Researcher: The target is a toxin from Cnuibacter physcomitrellae, possibly just one domain of it. The site spans a helix near its C-terminus and neighbouring strands and loops, and the binder is a nanobody.

Target sequence: MGRTYWVQSAAKHGVAREDVMHVVDRPELVIRDFDPPRPPSTGRVDLYVGHTADGTLLEVLLDVDAVAERVTVFHAMPLRRSIAERAIRMARERQ

Starting nanobody: QVQLQESGGGLVQAGGSLRLSCAASRSLPIGSSMNWYRQPPGMQRELVATISFNGRTNYADSVKGRFTISRDRARNTVYLQMNSLKPEDTGVYYCNARLSLRRFGLSVEYWGQGTQVTVSS

Backbone model:
Amino acid sequence: MGRTYWVQSAAKHGVAREDVMHVVDRPELVIRDFDPPRPPSTGRVDLYVGHTADGTLLEVLLDVDAVAERVTVFHAMPLRRSIAERAIRMARERQ
Amino acid sequence: QVQLQESGGGLVQAGGSLRLSCAASRSLPIGSSMNWYRQPPGMQRELVATISFNGRTNYADSVKGRFTISRDRARNTVYLQMNSLKPEDTGVYYCNARLSLRRFGLSVEYWGQGTQVTVSS
């Protein structure tokens, strides 16, 4: 992971940056290209799913700019069933 | 499509060793565990060994201390080193890759075609 940036929306659901980084460092599932790029950014939007140290299962969205070697966290919250279902479907379809 | 291909099975005398390999045709979904199952003649398939995405291993009681699972991520390959083989270890060995979100009962799995291991007394 290159430089990590944080926008205001990453804090909207009260998830501490430390908890997000624990998930990003120890993911249980990663879906690359989970969502289309978020204009004006052209970065890849990737989903990370994993548990925090205290056992909360999170969904985390990252904007990945490989050219700039930059990653921006813009979303983190407890994992929703709809996101879990979409992630597994995407993993299945991409085989 | 992801395909899993086992190799390394065969006939071996009791007390001998075999090393099974399982190669994935491409990178597995990030977070996948790799697993070895076996099906003894006339019996149900059973889990033998697992290696989690994070490298944590687990073994069936019947093989602890004799079998070792390991992974080469660069080659998309998992191995099962089988030592001190017994006739009871005879069966078809299957490689399995699994990505799961157990809290929601969701998973995706990939299976190999199997490789025969026969241990003679």
């Amino acid at each position: 992971m290159g430089r990590t940036y944080w926008v205001q929306s990453a804090a909207k659901h009260g998830v501490a940056r430390e908890d997000v980084m624990h998930v990003v460092d120890r993911p249980e599932l990663v879906i690359r290209d989970f969502d289309p790029p978020r204009p004006p950014s052209t970065g890849r939007v990737d989903l990370y799913v994993g548990h925090t140290a205290d056992g909360t299962l999170l969904e985390v969205l990252l904007d990945v700019d490989a050219v700039a070697e930059r990653v921006t966290v813009f979303h983190a919250m407890p994992l929703r069933r709809s996101i879990a279902e979409r992630a597994i479907r995407m993993a299945r379809e991409r085989q | 499509q992801v395909q899993l291909q086992e190799s390394g099975g065969g006939l071996v005398q009791a007390g001998g060793s075999l090393r099974l390999s399982c190669a994935a045709s491409r990178s597995l979904p990030i977070g996948s565990s790799m697993n070895w199952y076996r099906q003894p003649p006339g019996m149900q398939r059973e889990l033998v060994a697992t290696i989690s995405f994070n490298g944590r291993t687990n073994y069936a009681d019947s093989v602890k201390g004799r079998f070792t699972i390991s992974r080469d991520r660069a080659r998309n390959t998992v191995y099962l080193q089988m030592n001190s083989l017994k006739p009871e270890d005879t069966g078809v060995y299957y490689c399995n890759a699994r990505l799961s979100l157990r809290r929601f009962g969701l998973s995706v799995e990939y299976w190999g075609q199997g490789t025969q291991v026969t241990v003679s007394s």

How do they fit together?

Modeller: All structures and outcomes here are computed, and none is measured. Numbering is sequential along each chain, not an antibody scheme. The binder's CDR3 lies along the target helix at Arg81, Ala84, Glu85, Ile88 and Arg92, while CDR1 meets the target strand at Val30. Each mutant is compared with the baseline, the best design so far.

Researcher: What does L106K+Y110R do to the binder?

Modeller: Predicted binding is much weaker. Binder Leu106 rests on target Ala84, Glu85 and Ile88, and Tyr110 on target Gln95, but the mutant cannot be placed reliably. Positive charges may suit this arginine-rich helix poorly, though neither change is isolated.

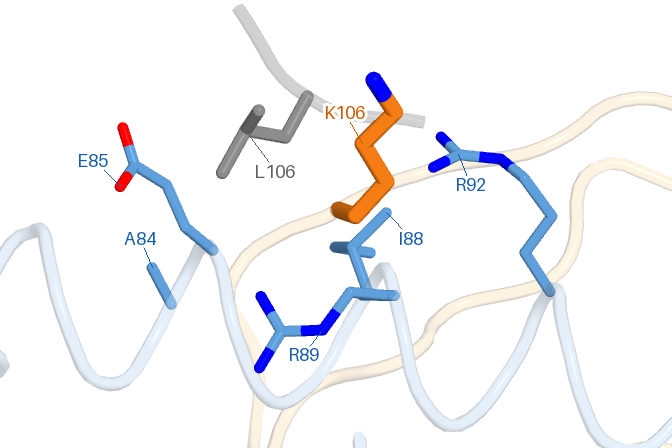
L106K laid onto the earlier pose near target Ala84, Glu85 and Ile88, with the old side chain gray, the new orange and target residues blue, as in all close-ups. Only one of the repeated predictions is pictured each time, with dashes for its possible hydrogen bonds; the text goes by what most predictions agree on, which may be fewer bonds.

Researcher: What about R103E, in CDR3?

Modeller: The modelled interface improves, and this becomes the baseline. Arg103 only leans on target Leu57, whereas Glu103 keeps that contact and hydrogen-bonds to target His51. Binder Val108 also gains target Ile88, and binder Ile30 gains target Arg32. The new bond may help, as may removing positive charge near the target's arginines.

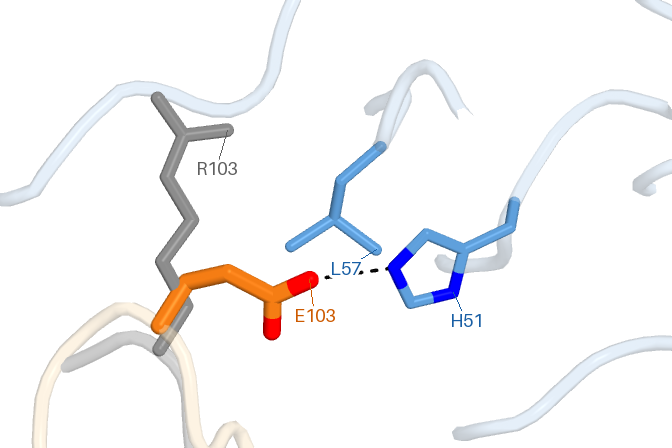
R103E beside target His51 and Leu57.

Researcher: And S32A+L99F+E109D?

Modeller: This mutant is predicted to bind more tightly, so all three changes carry forward. Phe99 keeps leucine's contacts with target Leu29 and Ile88 and extends to Glu28. Asp109 gains a backbone hydrogen bond to target Gln95, while position 32 has no lasting contact either way. CDR1 shifts, with binder Pro29 leaving target Ala91 and Gln95 for Leu29, and Ile30 bonding to the backbone of target Glu28. The larger ring plausibly fills the space between strand and helix, but the credit cannot be divided here.

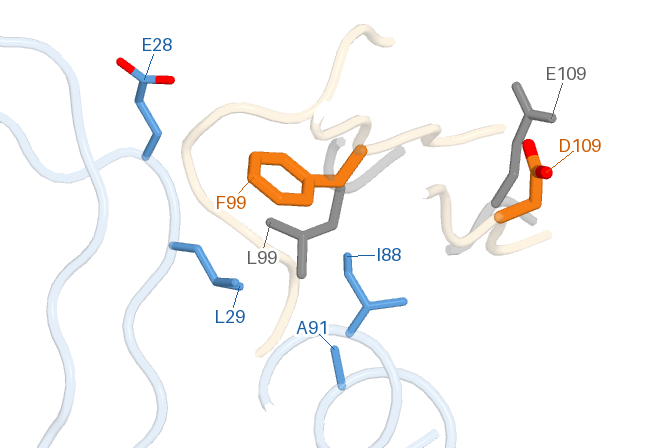
L99F and E109D with target Glu28, Leu29, Ile88 and Ala91.

Researcher: How does E103P+F104Y+Y110N fare?

Modeller: The modelled interface deteriorates sharply, and no dependable arrangement emerges. In the baseline, binder Phe104 nestles against target Leu79, Arg80, Arg81 and Ala84, and Tyr110 hydrogen-bonds to the backbone of target Ala91. Proline cannot make glutamate's bond to target His51, tyrosine adds a polar hydroxyl and asparagine has less reach. Any could be responsible.

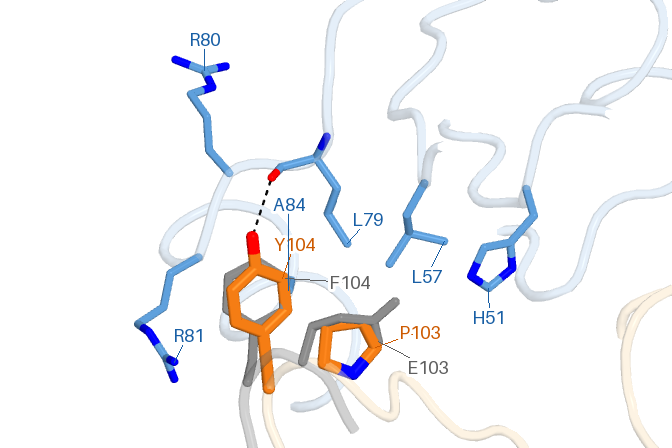
F104Y and E103P with target His51, Leu57, Leu79 and Arg81.

Researcher: What happens with I30L, in CDR1?

Modeller: Predicted binding is weaker. Leu30 keeps the backbone bond to target Glu28 and still touches Pro27, but loses its packing against Glu28. Isoleucine branches closer to the backbone, which may fit this strand edge better.

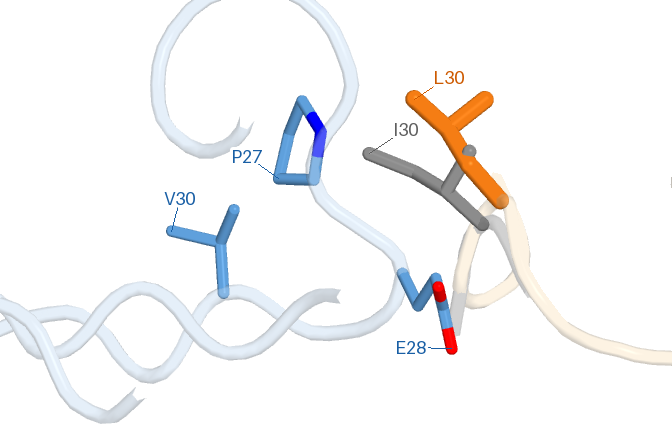
I30L near target Pro27, Glu28 and Val30.

Researcher: And F99I+D109Q?

Modeller: It is predicted to bind far more weakly. Gln109 preserves the backbone bond to target Gln95, but Ile99 reaches only target Leu29, giving up Glu28 and Ile88. Binder Pro29 and Ile30 also lose their hold on the strand. That points toward the missing ring, without isolating it.

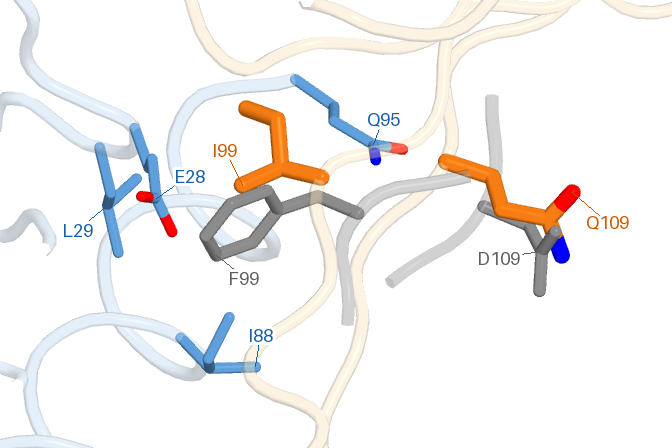
F99I and D109Q with target Glu28, Leu29, Ile88 and Gln95.

Researcher: What does Y110T do alone?

Modeller: Predicted binding becomes much weaker. Threonine hydrogen-bonds to target Gln95, but loses tyrosine's packing there and its bond to the backbone of target Ala91. Binder Val108 picks up Ala91, yet Ile30 lets go of target Glu28. A short polar side chain apparently cannot replace the long aromatic one.

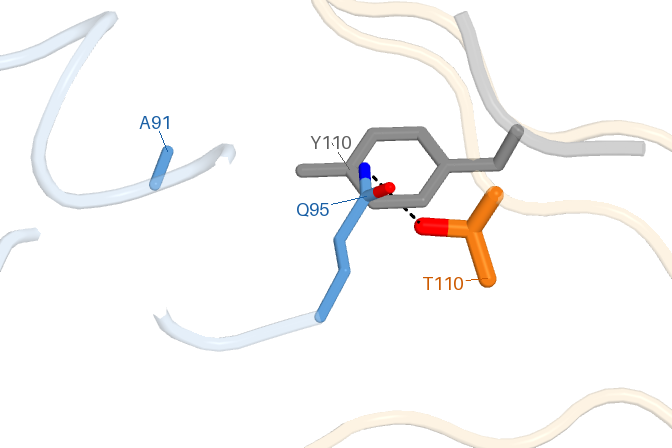
Y110T beside target Ala91 and Gln95.

Researcher: What about L28I+R102S?

Modeller: The modelled interface improves, making this the new baseline. Neither binder position touches the target consistently, before or after, and binder Ile30 even loses target Pro27, so the contacts do not explain the gain. Loop shape or reduced positive charge might.

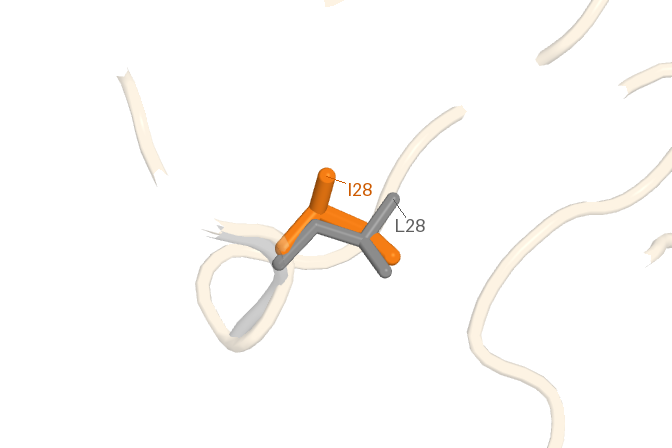
L28I, with no target residue close enough to be drawn.

Researcher: And I28L+A32S+S100A?

Modeller: This one is predicted to bind much more weakly. None of these binder residues has a lasting target contact in either form. Elsewhere, binder Val108 loses target Ile88, while Ile30 regains target Pro27 and Glu103 regains target His51. An indirect effect on the loops is possible, but the contacts give no clear explanation.

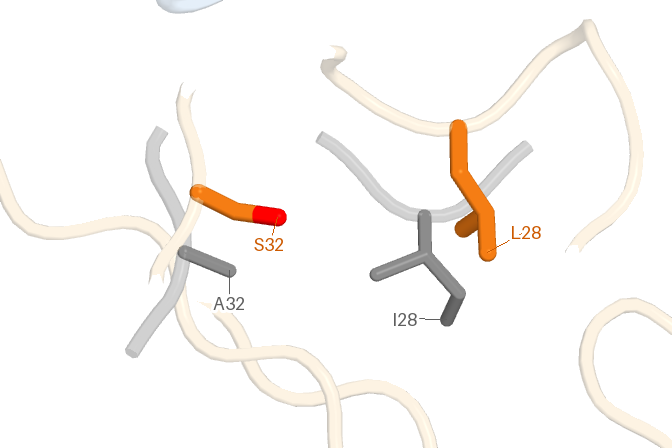
I28L and A32S, with no target residue near enough to show.

Researcher: How does F104T+L106F+V108L come out?

Modeller: Predicted binding is far weaker, with no trustworthy placement. The original binder residues cover the target from Leu79 to Arg92, with Leu106 and Val108 sharing Ile88. Shrinking one and enlarging the others probably spoils that fit.

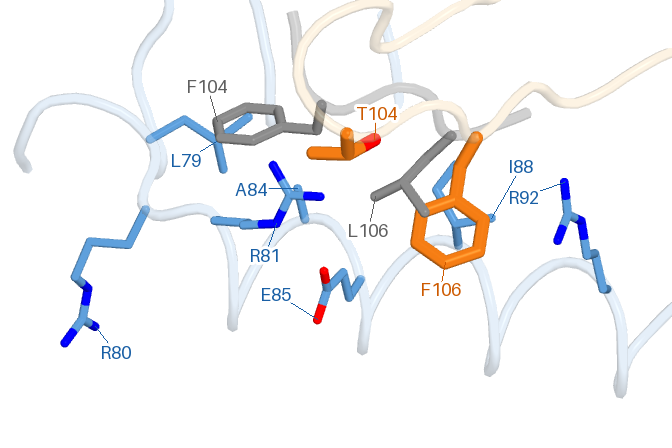
F104T and L106F with target Leu79, Arg81, Ala84 and Ile88.

Researcher: What about F53K+F104I?

Modeller: The modelled interface deteriorates severely, leaving the binder's position uncertain. Phe53, in CDR2, normally lies against target Glu28, and Phe104 against the start of the target helix. Lysine might pair with glutamate in principle, but nothing here shows that. Either lost ring could matter.

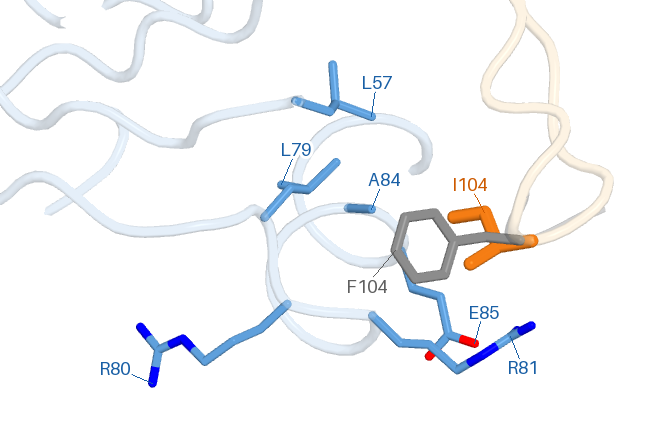
F104I with target Leu57, Leu79, Arg80, Arg81 and Ala84.

Researcher: And G31Q+F53I+F99T?

Modeller: Predicted binding is again much weaker. Gln31 touches target Arg26, Pro27 and Glu28, but lacks glycine's backbone bond to Glu28, and binder Ile30 loses its own. Ile53 falls out of contact, and Thr99 retains only target Leu29. Binder Arg26 also approaches target Arg32, a potentially repulsive pairing.

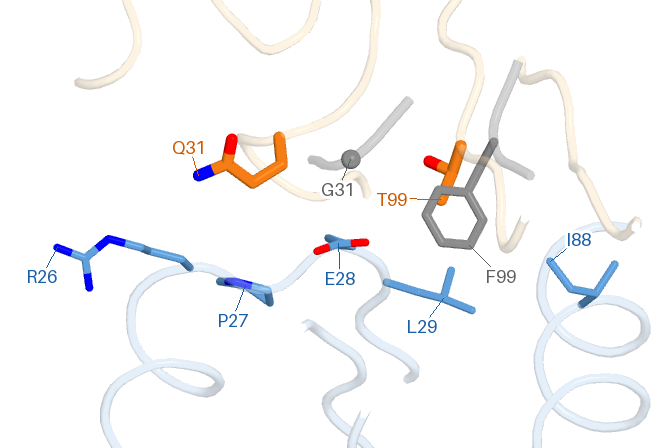
F99T and G31Q with target Arg26, Pro27, Glu28, Leu29 and Ile88.

Researcher: What does G31R+S107T+Y110F do?

Modeller: It is predicted to bind far more weakly. Arg31 forms a salt bridge with target Glu28, but the backbone bonds from binder positions 30 and 31 disappear, as does Phe53's contact. Thr107 keeps the backbone bond to target Arg92, and Phe110 lies against target Ala91 and Gln95. The disturbed strand pairing is the likeliest cause, and the salt bridge does not appear to compensate.

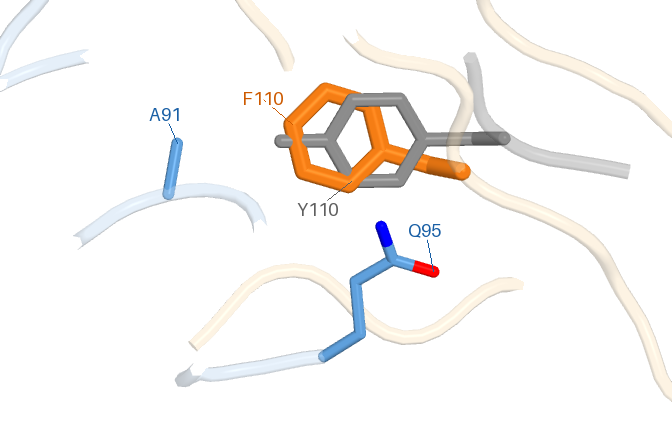
Y110F beside target Ala91 and Gln95.

Researcher: What about F99L by itself?

Modeller: The modelled interface deteriorates greatly. Leu99 touches target Leu29 but no longer Glu28 or Ile88. Binder Pro29 also loses target Leu29, and Ile30 its backbone bond to Glu28. This isolates the value of Phe99 in this baseline, where the ring seems to bridge strand and helix and steady CDR1.

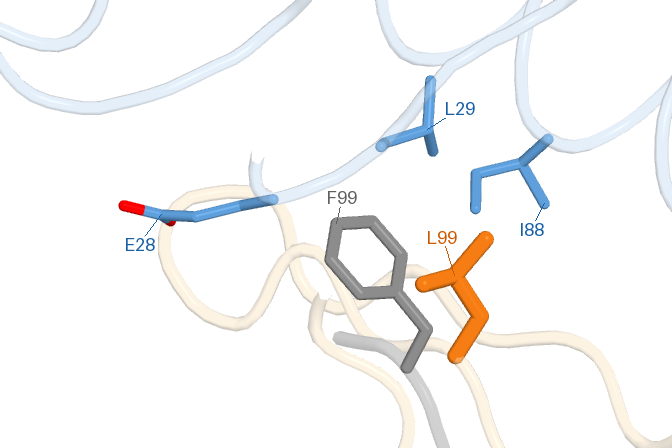
F99L with target Glu28, Leu29 and Ile88.

Researcher: And G31D?

Modeller: Predicted binding is much weaker. Asp31 merely grazes target Asp25, Arg26 and Pro27, and neither it nor binder Ile30 bonds to the backbone of target Glu28. Since glutamine and arginine mutants lose the same bonds, the likely problem is having a side chain here, whatever its charge.

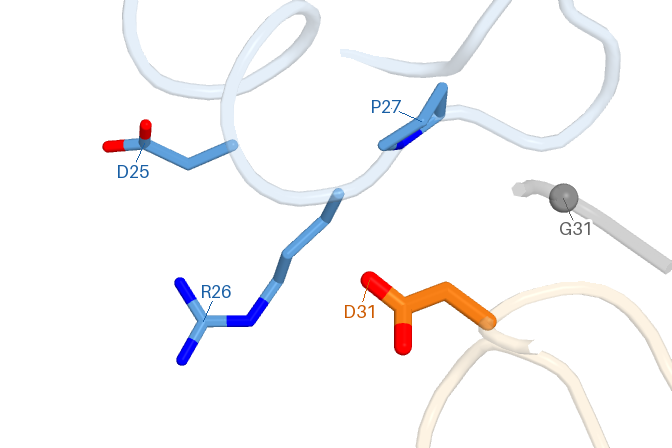
G31D near target Asp25, Arg26 and Pro27, with the old binder laid onto the new pose.

Researcher: How does I30V+G31L+L106W fare?

Modeller: This mutant is predicted to bind much more weakly, and it finds no convincing orientation. It alters the binder residues paired with target Glu28, and puts a bulky ring where leucine fits against target Ala84, Glu85 and Ile88. Crowding at either site is plausible.

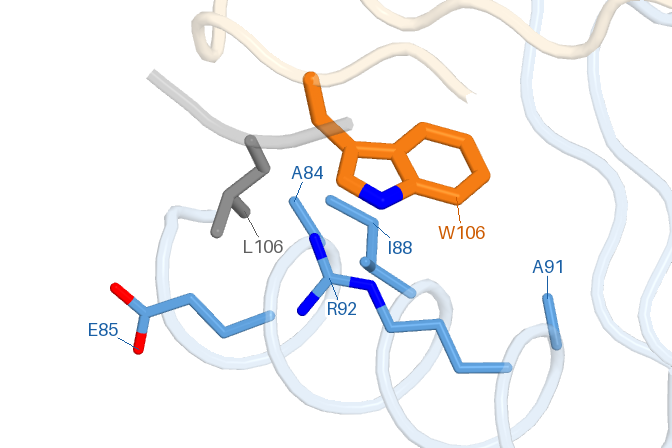
L106W with target Ala84, Glu85, Ile88 and Arg92.

Researcher: What about D109L+Y110E?

Modeller: Predicted binding is far weaker, and the complex is too uncertain to read contacts from. The original residues hold target Gln95, Asp109 through a backbone bond and Tyr110 through packing. Losing the ring would fit the Y110T result, though Leu109 may contribute.

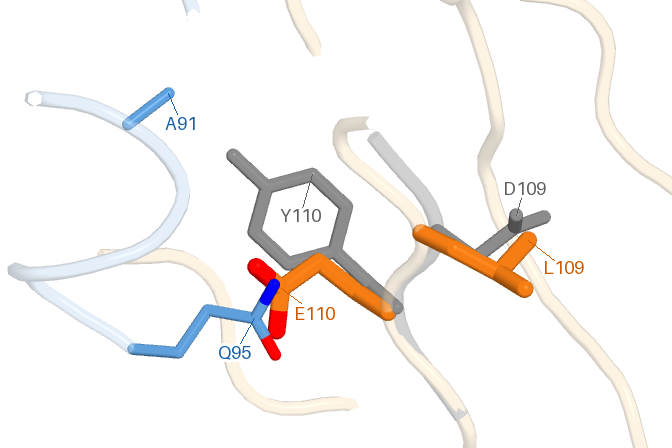
Y110E and D109L laid onto the earlier pose near target Ala91 and Gln95.

Researcher: And F99L+S107T?

Modeller: The modelled interface deteriorates heavily, with no reliable docking. F99L alone already costs the bridge from target Glu28 to Ile88, which could suffice. Thr107 keeps its backbone bond to target Arg92 in another mutant, so its role is unclear.

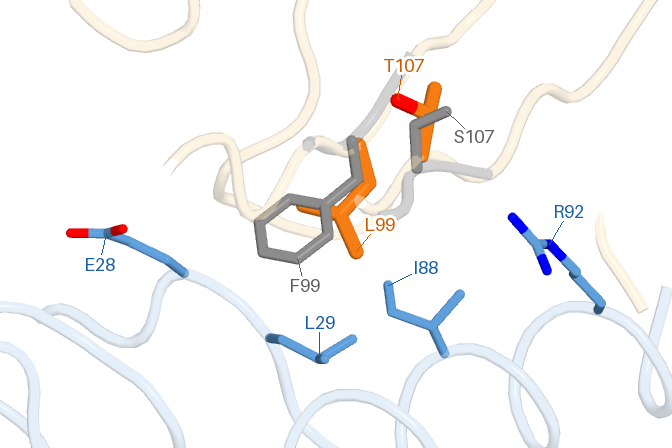
F99L and S107T with target Glu28, Leu29, Ile88 and Arg92.

Researcher: What does I30S+F99M do?

Modeller: It is predicted to bind far more weakly. Met99 reaches only target Leu29, and Ser30 bonds to the backbone of target Pro27 instead of Glu28. Binder Gly31 and Phe53 lose Glu28, and Phe104 loses target Arg80. The strand pairing appears to slip, perhaps through both changes.

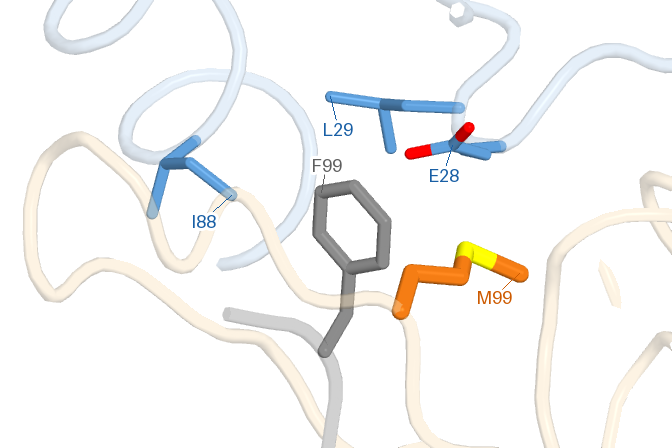
F99M with target Glu28, Leu29 and Ile88.

Researcher: Which design is best overall?

Modeller: The one carrying L28I+S32A+L99F+R102S+R103E+E109D. Its predicted binding is much stronger than the starting nanobody's, and its interface is modelled with confidence.

Its sequence: QVQLQESGGGLVQAGGSLRLSCAASRSIPIGASMNWYRQPPGMQRELVATISFNGRTNYADSVKGRFTISRDRARNTVYLQMNSLKPEDTGVYYCNARFSLSEFGLSVDYWGQGTQVTVSS

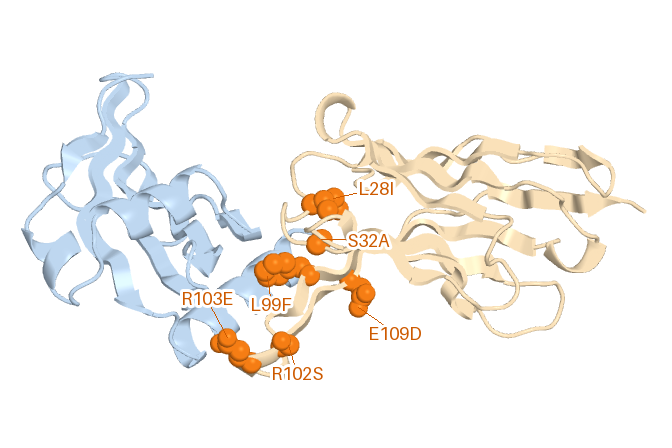
The final complex, with the target pale blue, the binder pale orange and side chains that differ from the start as orange spheres.

Researcher: So what does this target want from a binder?

Modeller: The predictions favor gripping its strand and helix together. At the strand, they favor binder Ile30 and Gly31 bonding to the backbone of target Glu28, with Pro29 and Phe53 alongside. Phenylalanine at binder position 99 spans target Glu28, Leu29 and Ile88.

Along the helix, they favor a hydrophobic surface of binder Leu101, Phe104, Leu106 and Val108, although the evidence comes from contacts and combined changes. Binder Ser107 and Asp109 add backbone bonds to target Arg92 and Gln95, and an aromatic residue at 110 covers Gln95. Glutamate is preferred to arginine at 103, though it has no lasting contact in the final design, and its bond to target His51 also appears in mutants with weaker predicted binding.

The predictions argue against a side chain at binder position 31, non-aromatic residues at 99 or 110 and, more tentatively, extra bulk or positive charge at 106. Above all, they disfavor trading the backbone pairing at target Glu28 for a new side-chain contact, even a salt bridge.